User: The target is a DUF2922 domain-containing protein from Marinilactibacillus: MSTTLELRFKTGEGKSKTLGISQPVMGLDSEVVEAAMQKVVDQNMFEKEGVNLFESIKGARYVTRTVDELFETE
The starting binder is a nanobody, numbered sequentially along its chain: EVQLQASGGGLVQPGGSLRLSCAASGIISDGFLMSWYRQAPGKQREVVATIIFGGIPLYQDSVEGRFTISRDMAKNTVYLQMNSLKPEDTAVYFCNAFDLTRRLGDYWGQGTQVTVSS

A model of the two together, with the target as the first chain:
């Protein structure tokens, strides 16, 4: 079982960009998470191939995944 | 109150390396967002690297692959390892902490000069 905190942004082209934080601090207040994301947006210096990766905030969520392996070969 | 002090700047030749340190005094929680900024003469201060929740580093495109931000929670210190330095990296470098837990405020340190010149 693993949990990721996903910070979801819109790019300068209107597409999605997600930052996934492994082993996150749990129970973060939504206002705290939004403030962190807004800080990244306001820094306004993270681009790739001329596209701003963090143009605006889309949302944030905790995503928990479980894997039940039926078998694995050596 | 959190106070930040950046150090480790100096004069290096192109292709050289420096490691900047930002020591914090006071109480810093795991909820701080830590950044390195730089300001060249006649230019506005710009972010170089940011580390979120002790997790994912983000880099300005011009330094990605050359600079590495890291954090030592036990020493209450953030580092910027700068490799393959170029003359355009010449600037005063500042560290910044943003409190994400209780007090949504910025804390700035005094800068440290980095000069890359042959």
């Amino acid at each position: 079982m693993s949990t990721t905190l996903e910070l979801r942004f819109k790019t300068g082209e209107g597409k999605s960009k997600t930052l996934g934080i492994s082993q996150p601090v749990m129970g973060l207040d939504s206002e705290v998470v939004e403030a962190a994301m807004q800080k990244v947006v306001d820094q306004n210096m993270f681009e790739k191939e001329g596209v701003n990766l963090f143009e605006s905030i889309k949302g944030a969520r905790y995503v928990t995944r479980t894997v039940d392996e039926l078998f694995e070969t050596e | 109150e959190v106070q930040l002090q950046a150090s480790g700047g100096g004069l290096v030749q192109p292709g050289g390396s420096l490691r900047l340190s930002c020591a914090a005094s006071g109480i810093i929680s795991d909820g701080f967002l830590m950044s390195w900024y730089r300001q060249a003469p006649g230019k506005q201060r710009e972010v170089v690297a940011t580390i979120i929740f002790g997790g994912i580093p983000l880099y300005q495109d011009s330094v990605e692959g050359r600079f590495t931000i890291s954090r030592d929670m036990a020493k209450n210190t953030v580092y910027l390892q700068m490799n393959s330095l170029k003359p355009e990296d010449t600037a005063v470098y500042f560290c910044n902490a943003f409190d994400l837990t209780r007090r949504l405020g910025d804390y700035w340190g005094q800068g440290t000069q980095v000069t890359v010149s042959s």
Where does it sit?

Reply: It covers the target's helix bearing A35, A36, K39 and Q43, the strand from L19 to I21, and loop residues including M45 and F46. All structures and effects here are model predictions, plausible but unverified by measurement.

User: Would N96W, in the binder's CDR3, hurt how it sticks to the target?

Reply: No, it should actually help. Asparagine only grazes target K39, whereas tryptophan packs against it, probably suiting lysine's long hydrocarbon stem. Binder L33 also gains contact with target V40. This mutant becomes the working design.

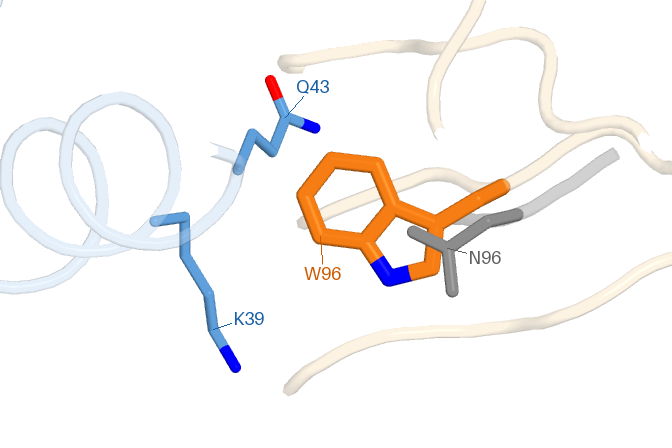
N96W near target K39 and Q43, with the old side chain gray, the new one orange and target residues blue. Dashes in these pictures mark polar contacts in a single prediction; only those that persist from model to model count as bonds in the text.

User: Is I52F, in CDR2, tolerated without loss of affinity?

Reply: Yes, and predicted affinity even improves. Isoleucine touches target L19 and I21. Phenylalanine also reaches L7, A36 and V40, apparently filling a hydrophobic space between strands and helix. Binder G54 gains a backbone-to-backbone hydrogen bond with target S22. The working design takes this replacement too.

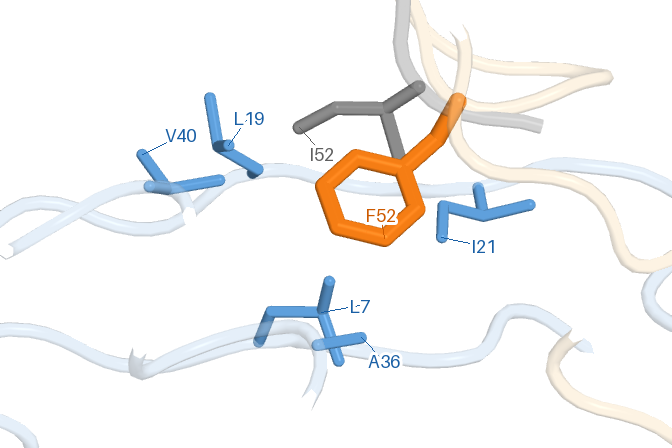
I52F with target L7, L19, I21, A36 and V40.

User: Is the CDR2 mutant Y59W expected to keep, gain or lose binding?

Reply: It is likely to lose binding. Tyrosine brushes target F46, and tryptophan merely brushes M45 as well. These faint contacts don't explain the loss.

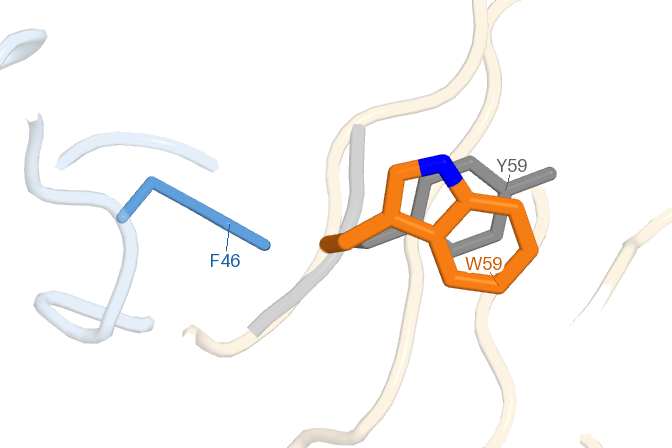
Y59W beside target F46.

User: Would G54Y, also in CDR2, hurt binding?

Reply: Yes, it's predicted to hurt. Tyrosine lies against target I21 and hydrogen-bonds to the backbone of V25, but glycine's backbone hydrogen bonds to target S22 disappear. Making room for a side chain may spoil that close approach.

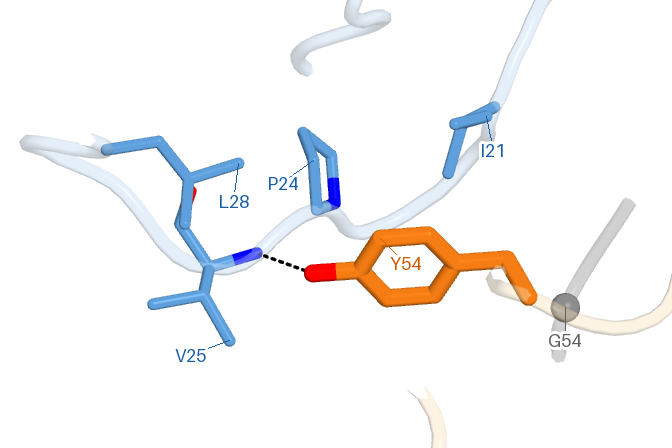
G54Y with target I21, P24, V25 and L28, the old binder overlaid on the new pose.

User: Is S35V, in CDR1, tolerated?

Reply: No, predicted affinity falls sharply. Serine hydrogen-bonds to target Q43, which valine's side chain cannot do. That may be the cause, but the mutant has no reliable modelled position to inspect.

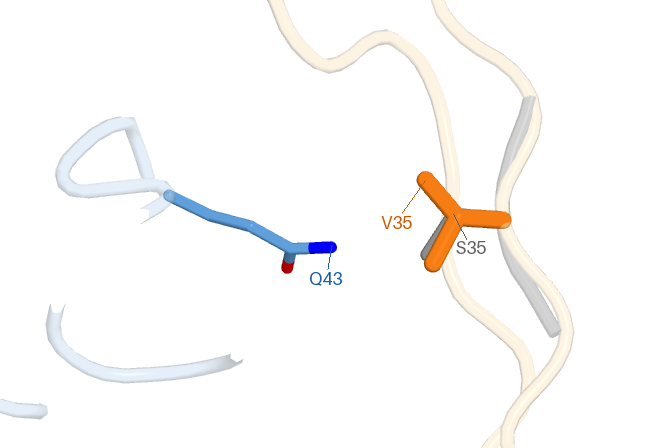
S35V near target Q43, with the mutant placed on the earlier pose.

User: Should L58M, in CDR2, keep, gain or lose binding?

Reply: It will probably lose binding. Leucine nestles against target L19, F46 and F54. Methionine keeps both aromatic partners but trades L19 for L53, so branched leucine seems the better fit.

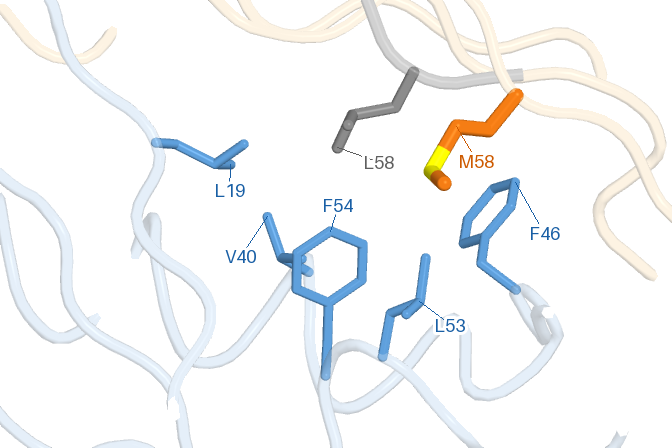
L58M among target L19, V40, F46, L53 and F54.

User: Would L100I, in CDR3, weaken binding?

Reply: Yes, it's expected to. Isoleucine keeps target A36 but exchanges L28 for V32, and binder G54 loses its bonds to target S22. Shape evidently matters even between equally hydrophobic residues.

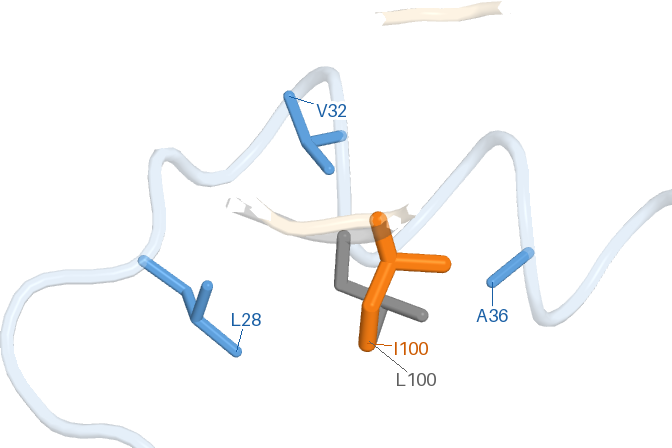
L100I with target L28, V32 and A36.

User: Can the binder tolerate F52P?

Reply: No, a large loss of affinity is predicted. Of phenylalanine's target partners, proline retains only L19, and the binder shifts. Proline probably leaves the hydrophobic space unfilled and may also distort CDR2.

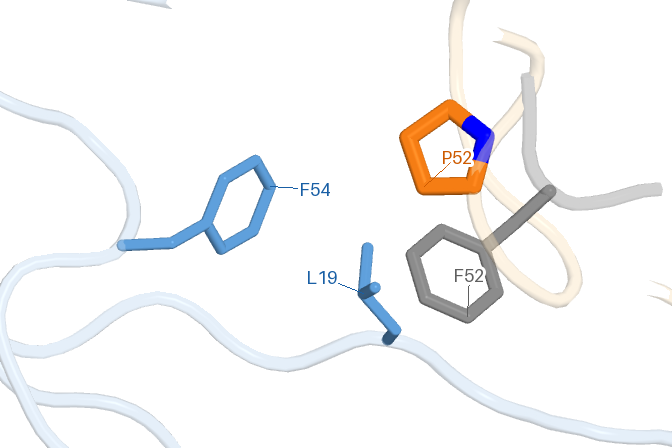
F52P with target L19 and F54, the old binder overlaid on the new pose.

User: What is expected of F53M, in CDR2: binding kept, gained or lost?

Reply: It is likely to gain binding. Both side chains only skim target I21, so the contacts offer no explanation. The working design now carries N96W, I52F and F53M.

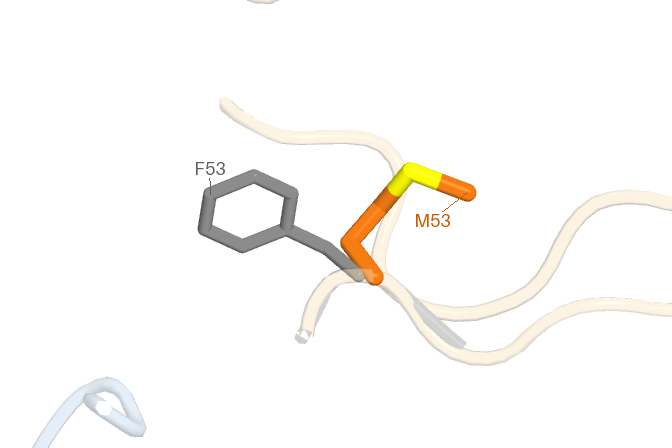
F53M, with no target residue close enough to draw.

User: Would G55D, further along CDR2, hurt?

Reply: Yes, it's predicted to hurt. Glycine lightly touches target G20 and I21, while aspartate finds no lasting partner. Binder G54 also loses its bonds to target S22, suggesting that the loop needs glycine's flexibility here.

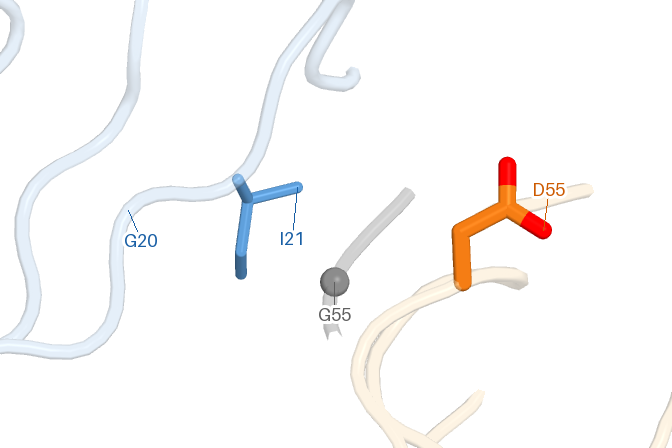
G55D beside target G20 and I21.

User: Is Y59R tolerated without loss of affinity?

Reply: No, computed affinity drops steeply. Arginine grazes target F46 just as tyrosine does, yet the binder moves, and its Y37 loses a hydrogen bond to target Q43. Since tryptophan also fares worse, tyrosine may support the binder's own shape.

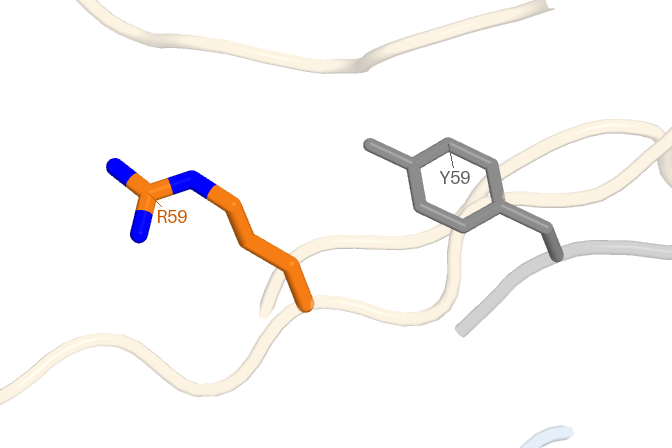
Y59R, with the old binder overlaid on the new pose and no target residue near enough to draw.

User: Is G54E likely to keep, gain or lose binding?

Reply: It is likely to lose a great deal. The model cannot place this mutant with confidence. As with tyrosine, a side chain may obstruct the backbone's approach to target S22.

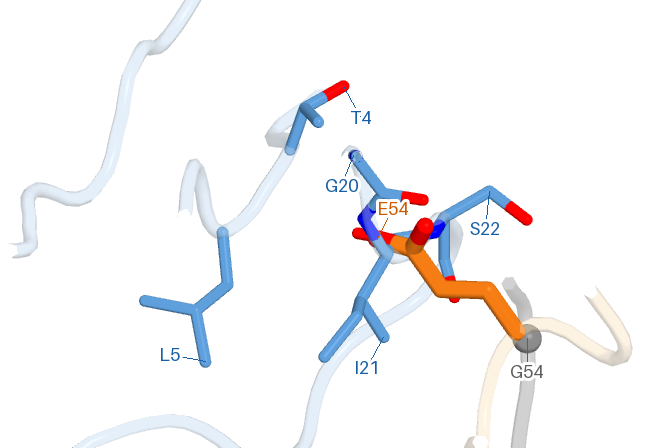
G54E placed on the earlier pose, with target T4, L5, G20, I21 and S22.

User: Would F98W, in CDR3, hurt how the binder sticks?

Reply: Yes, it's predicted to hurt badly. Both rings rest on target A35, A36 and K39, but binder L33 loses target A36. The larger ring may crowd the interface, though the contacts hardly explain so large a drop.

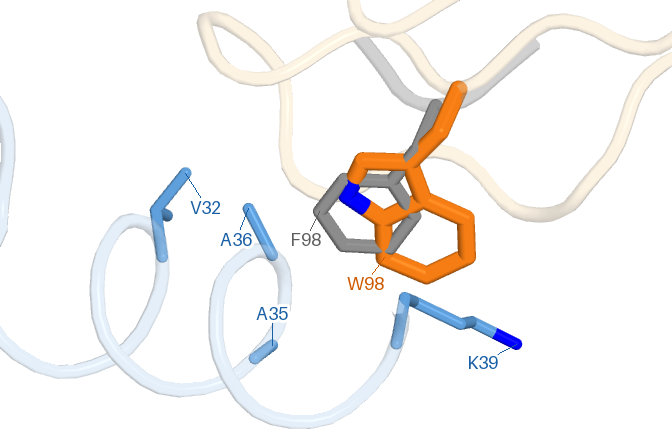
F98W with target V32, A35, A36 and K39.

User: Is F32D, in CDR1, tolerated?

Reply: Yes, with predicted affinity about unchanged. Neither residue holds a stable target contact. Binder D106 loses its salt bridge to target K39, so that pairing may be dispensable. The working design retains F32.

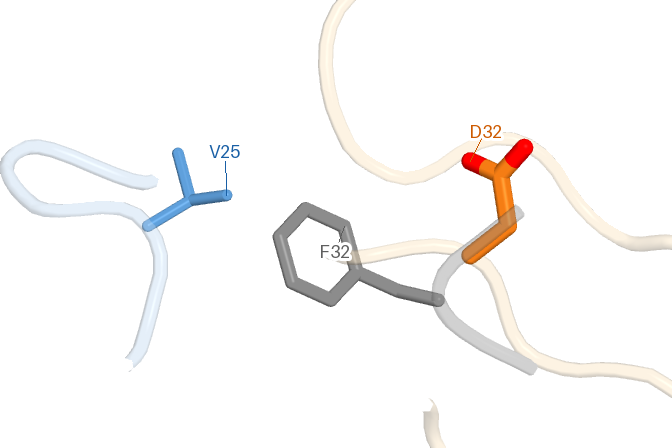
F32D near target V25.

User: Does the model expect F98L to keep, gain or lose binding?

Reply: It expects a heavy loss. Phenylalanine sits firmly on the target helix, whereas leucine only brushes A36, K39 and V40. The binder shifts, and its F52 loses target L7. With tryptophan also disfavored, this spot appears to need a ring of phenylalanine's size.

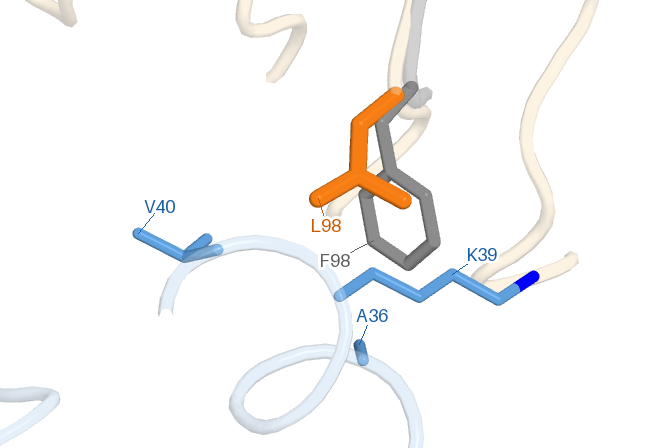
F98L with target A36, K39 and V40, the old binder overlaid on the new pose.

User: Would G54S hurt binding?

Reply: Yes, severely, according to the prediction, and no dependable binding arrangement emerges. Even small serine is disfavored, so pairing with target S22 may require glycine's lack of bulk or its unusual backbone freedom.

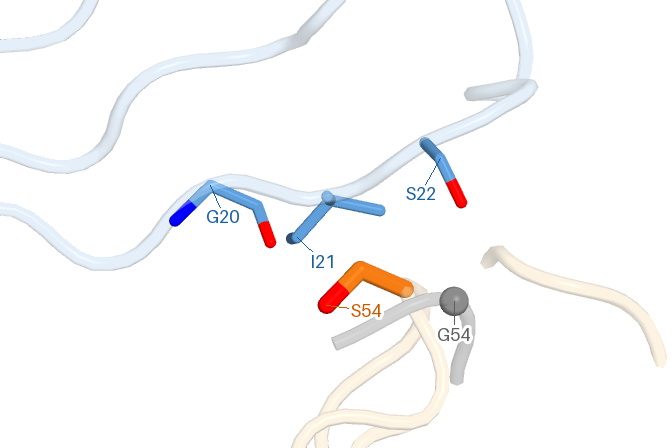
G54S placed on the earlier pose, with target G20, I21 and S22.

User: Is the reversal F52I tolerated?

Reply: No, predicted affinity is lost. Isoleucine keeps only target I21, giving up L7, L19, A36 and V40. Binder G54's bonds to target S22 vanish too, suggesting that phenylalanine helps seat the whole loop.

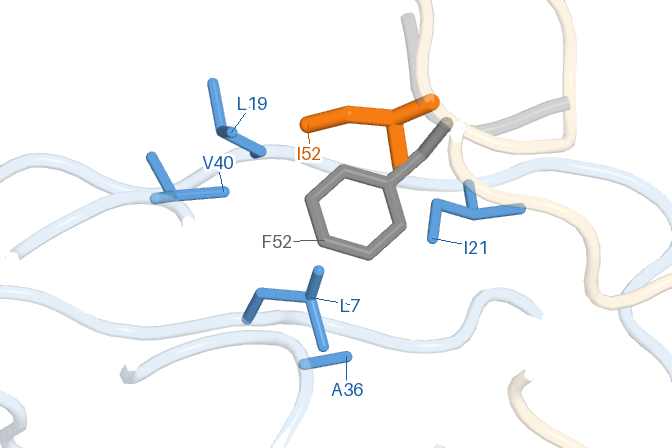
F52I with target L7, L19, I21, A36 and V40.

User: Should D99V, in CDR3, keep, gain or lose binding?

Reply: It is likely to lose much of its binding. Aspartate scarcely reaches target V32, and valine makes no consistent contact. Binder L33 and F52 both lose target A36, so aspartate may act indirectly by shaping CDR3.

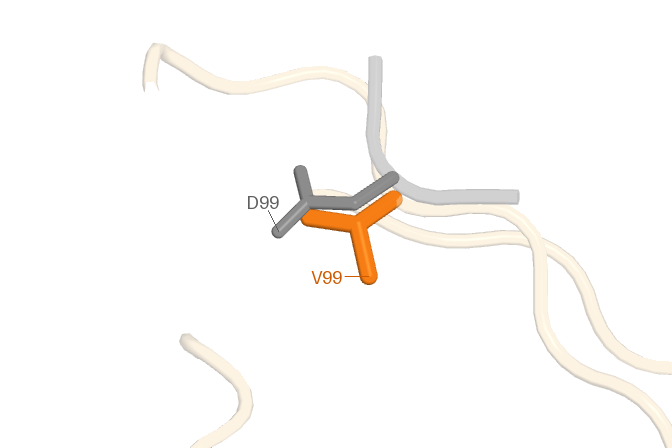
D99V, with no target residue within drawing range.

User: Which design comes out best overall?

Reply: The one combining N96W, I52F and F53M: EVQLQASGGGLVQPGGSLRLSCAASGIISDGFLMSWYRQAPGKQREVVATIFMGGIPLYQDSVEGRFTISRDMAKNTVYLQMNSLKPEDTAVYFCWAFDLTRRLGDYWGQGTQVTVSS
It is predicted to bind far better than the start, although confidence in its modelled interface is only moderate.

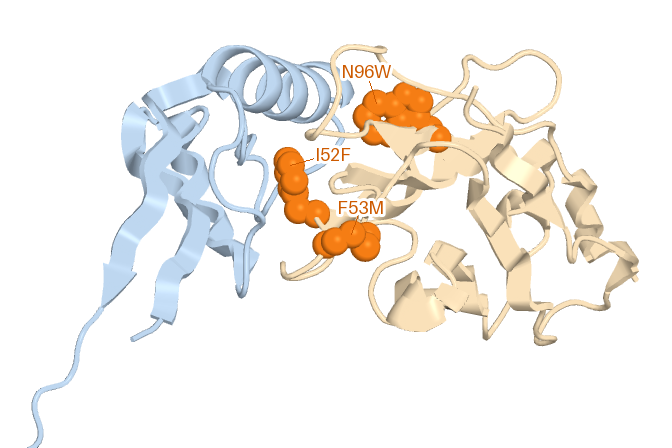
The final complex, with the target pale blue, the binder pale orange and the changed side chains as orange spheres.

User: What does this target want from a binder?

Reply: The predictions favor closely fitted hydrophobic side chains. Binder position 52 wants phenylalanine, bridging the target's strands and helix. Against that helix, the binder does best with tryptophan at 96, phenylalanine at 98 and leucine at 100. Leucine at 58 suits the patch of target L19, F46 and F54.

The favored polar contacts are the binder's G54 backbone with target S22, and its S35, Y37 and T50 with target Q43, though only S35 of those three is tested. Methionine is preferred to phenylalanine at binder position 53 for unclear reasons, while 32 accepts aspartate.

The predictions argue against adding side chains at binder G54 or G55, shrinking F52, resizing F98 or removing the hydroxyl of S35. They also favor leaving binder Y59 and D99 alone, since replacing a residue can be costly even when it makes little contact with the target.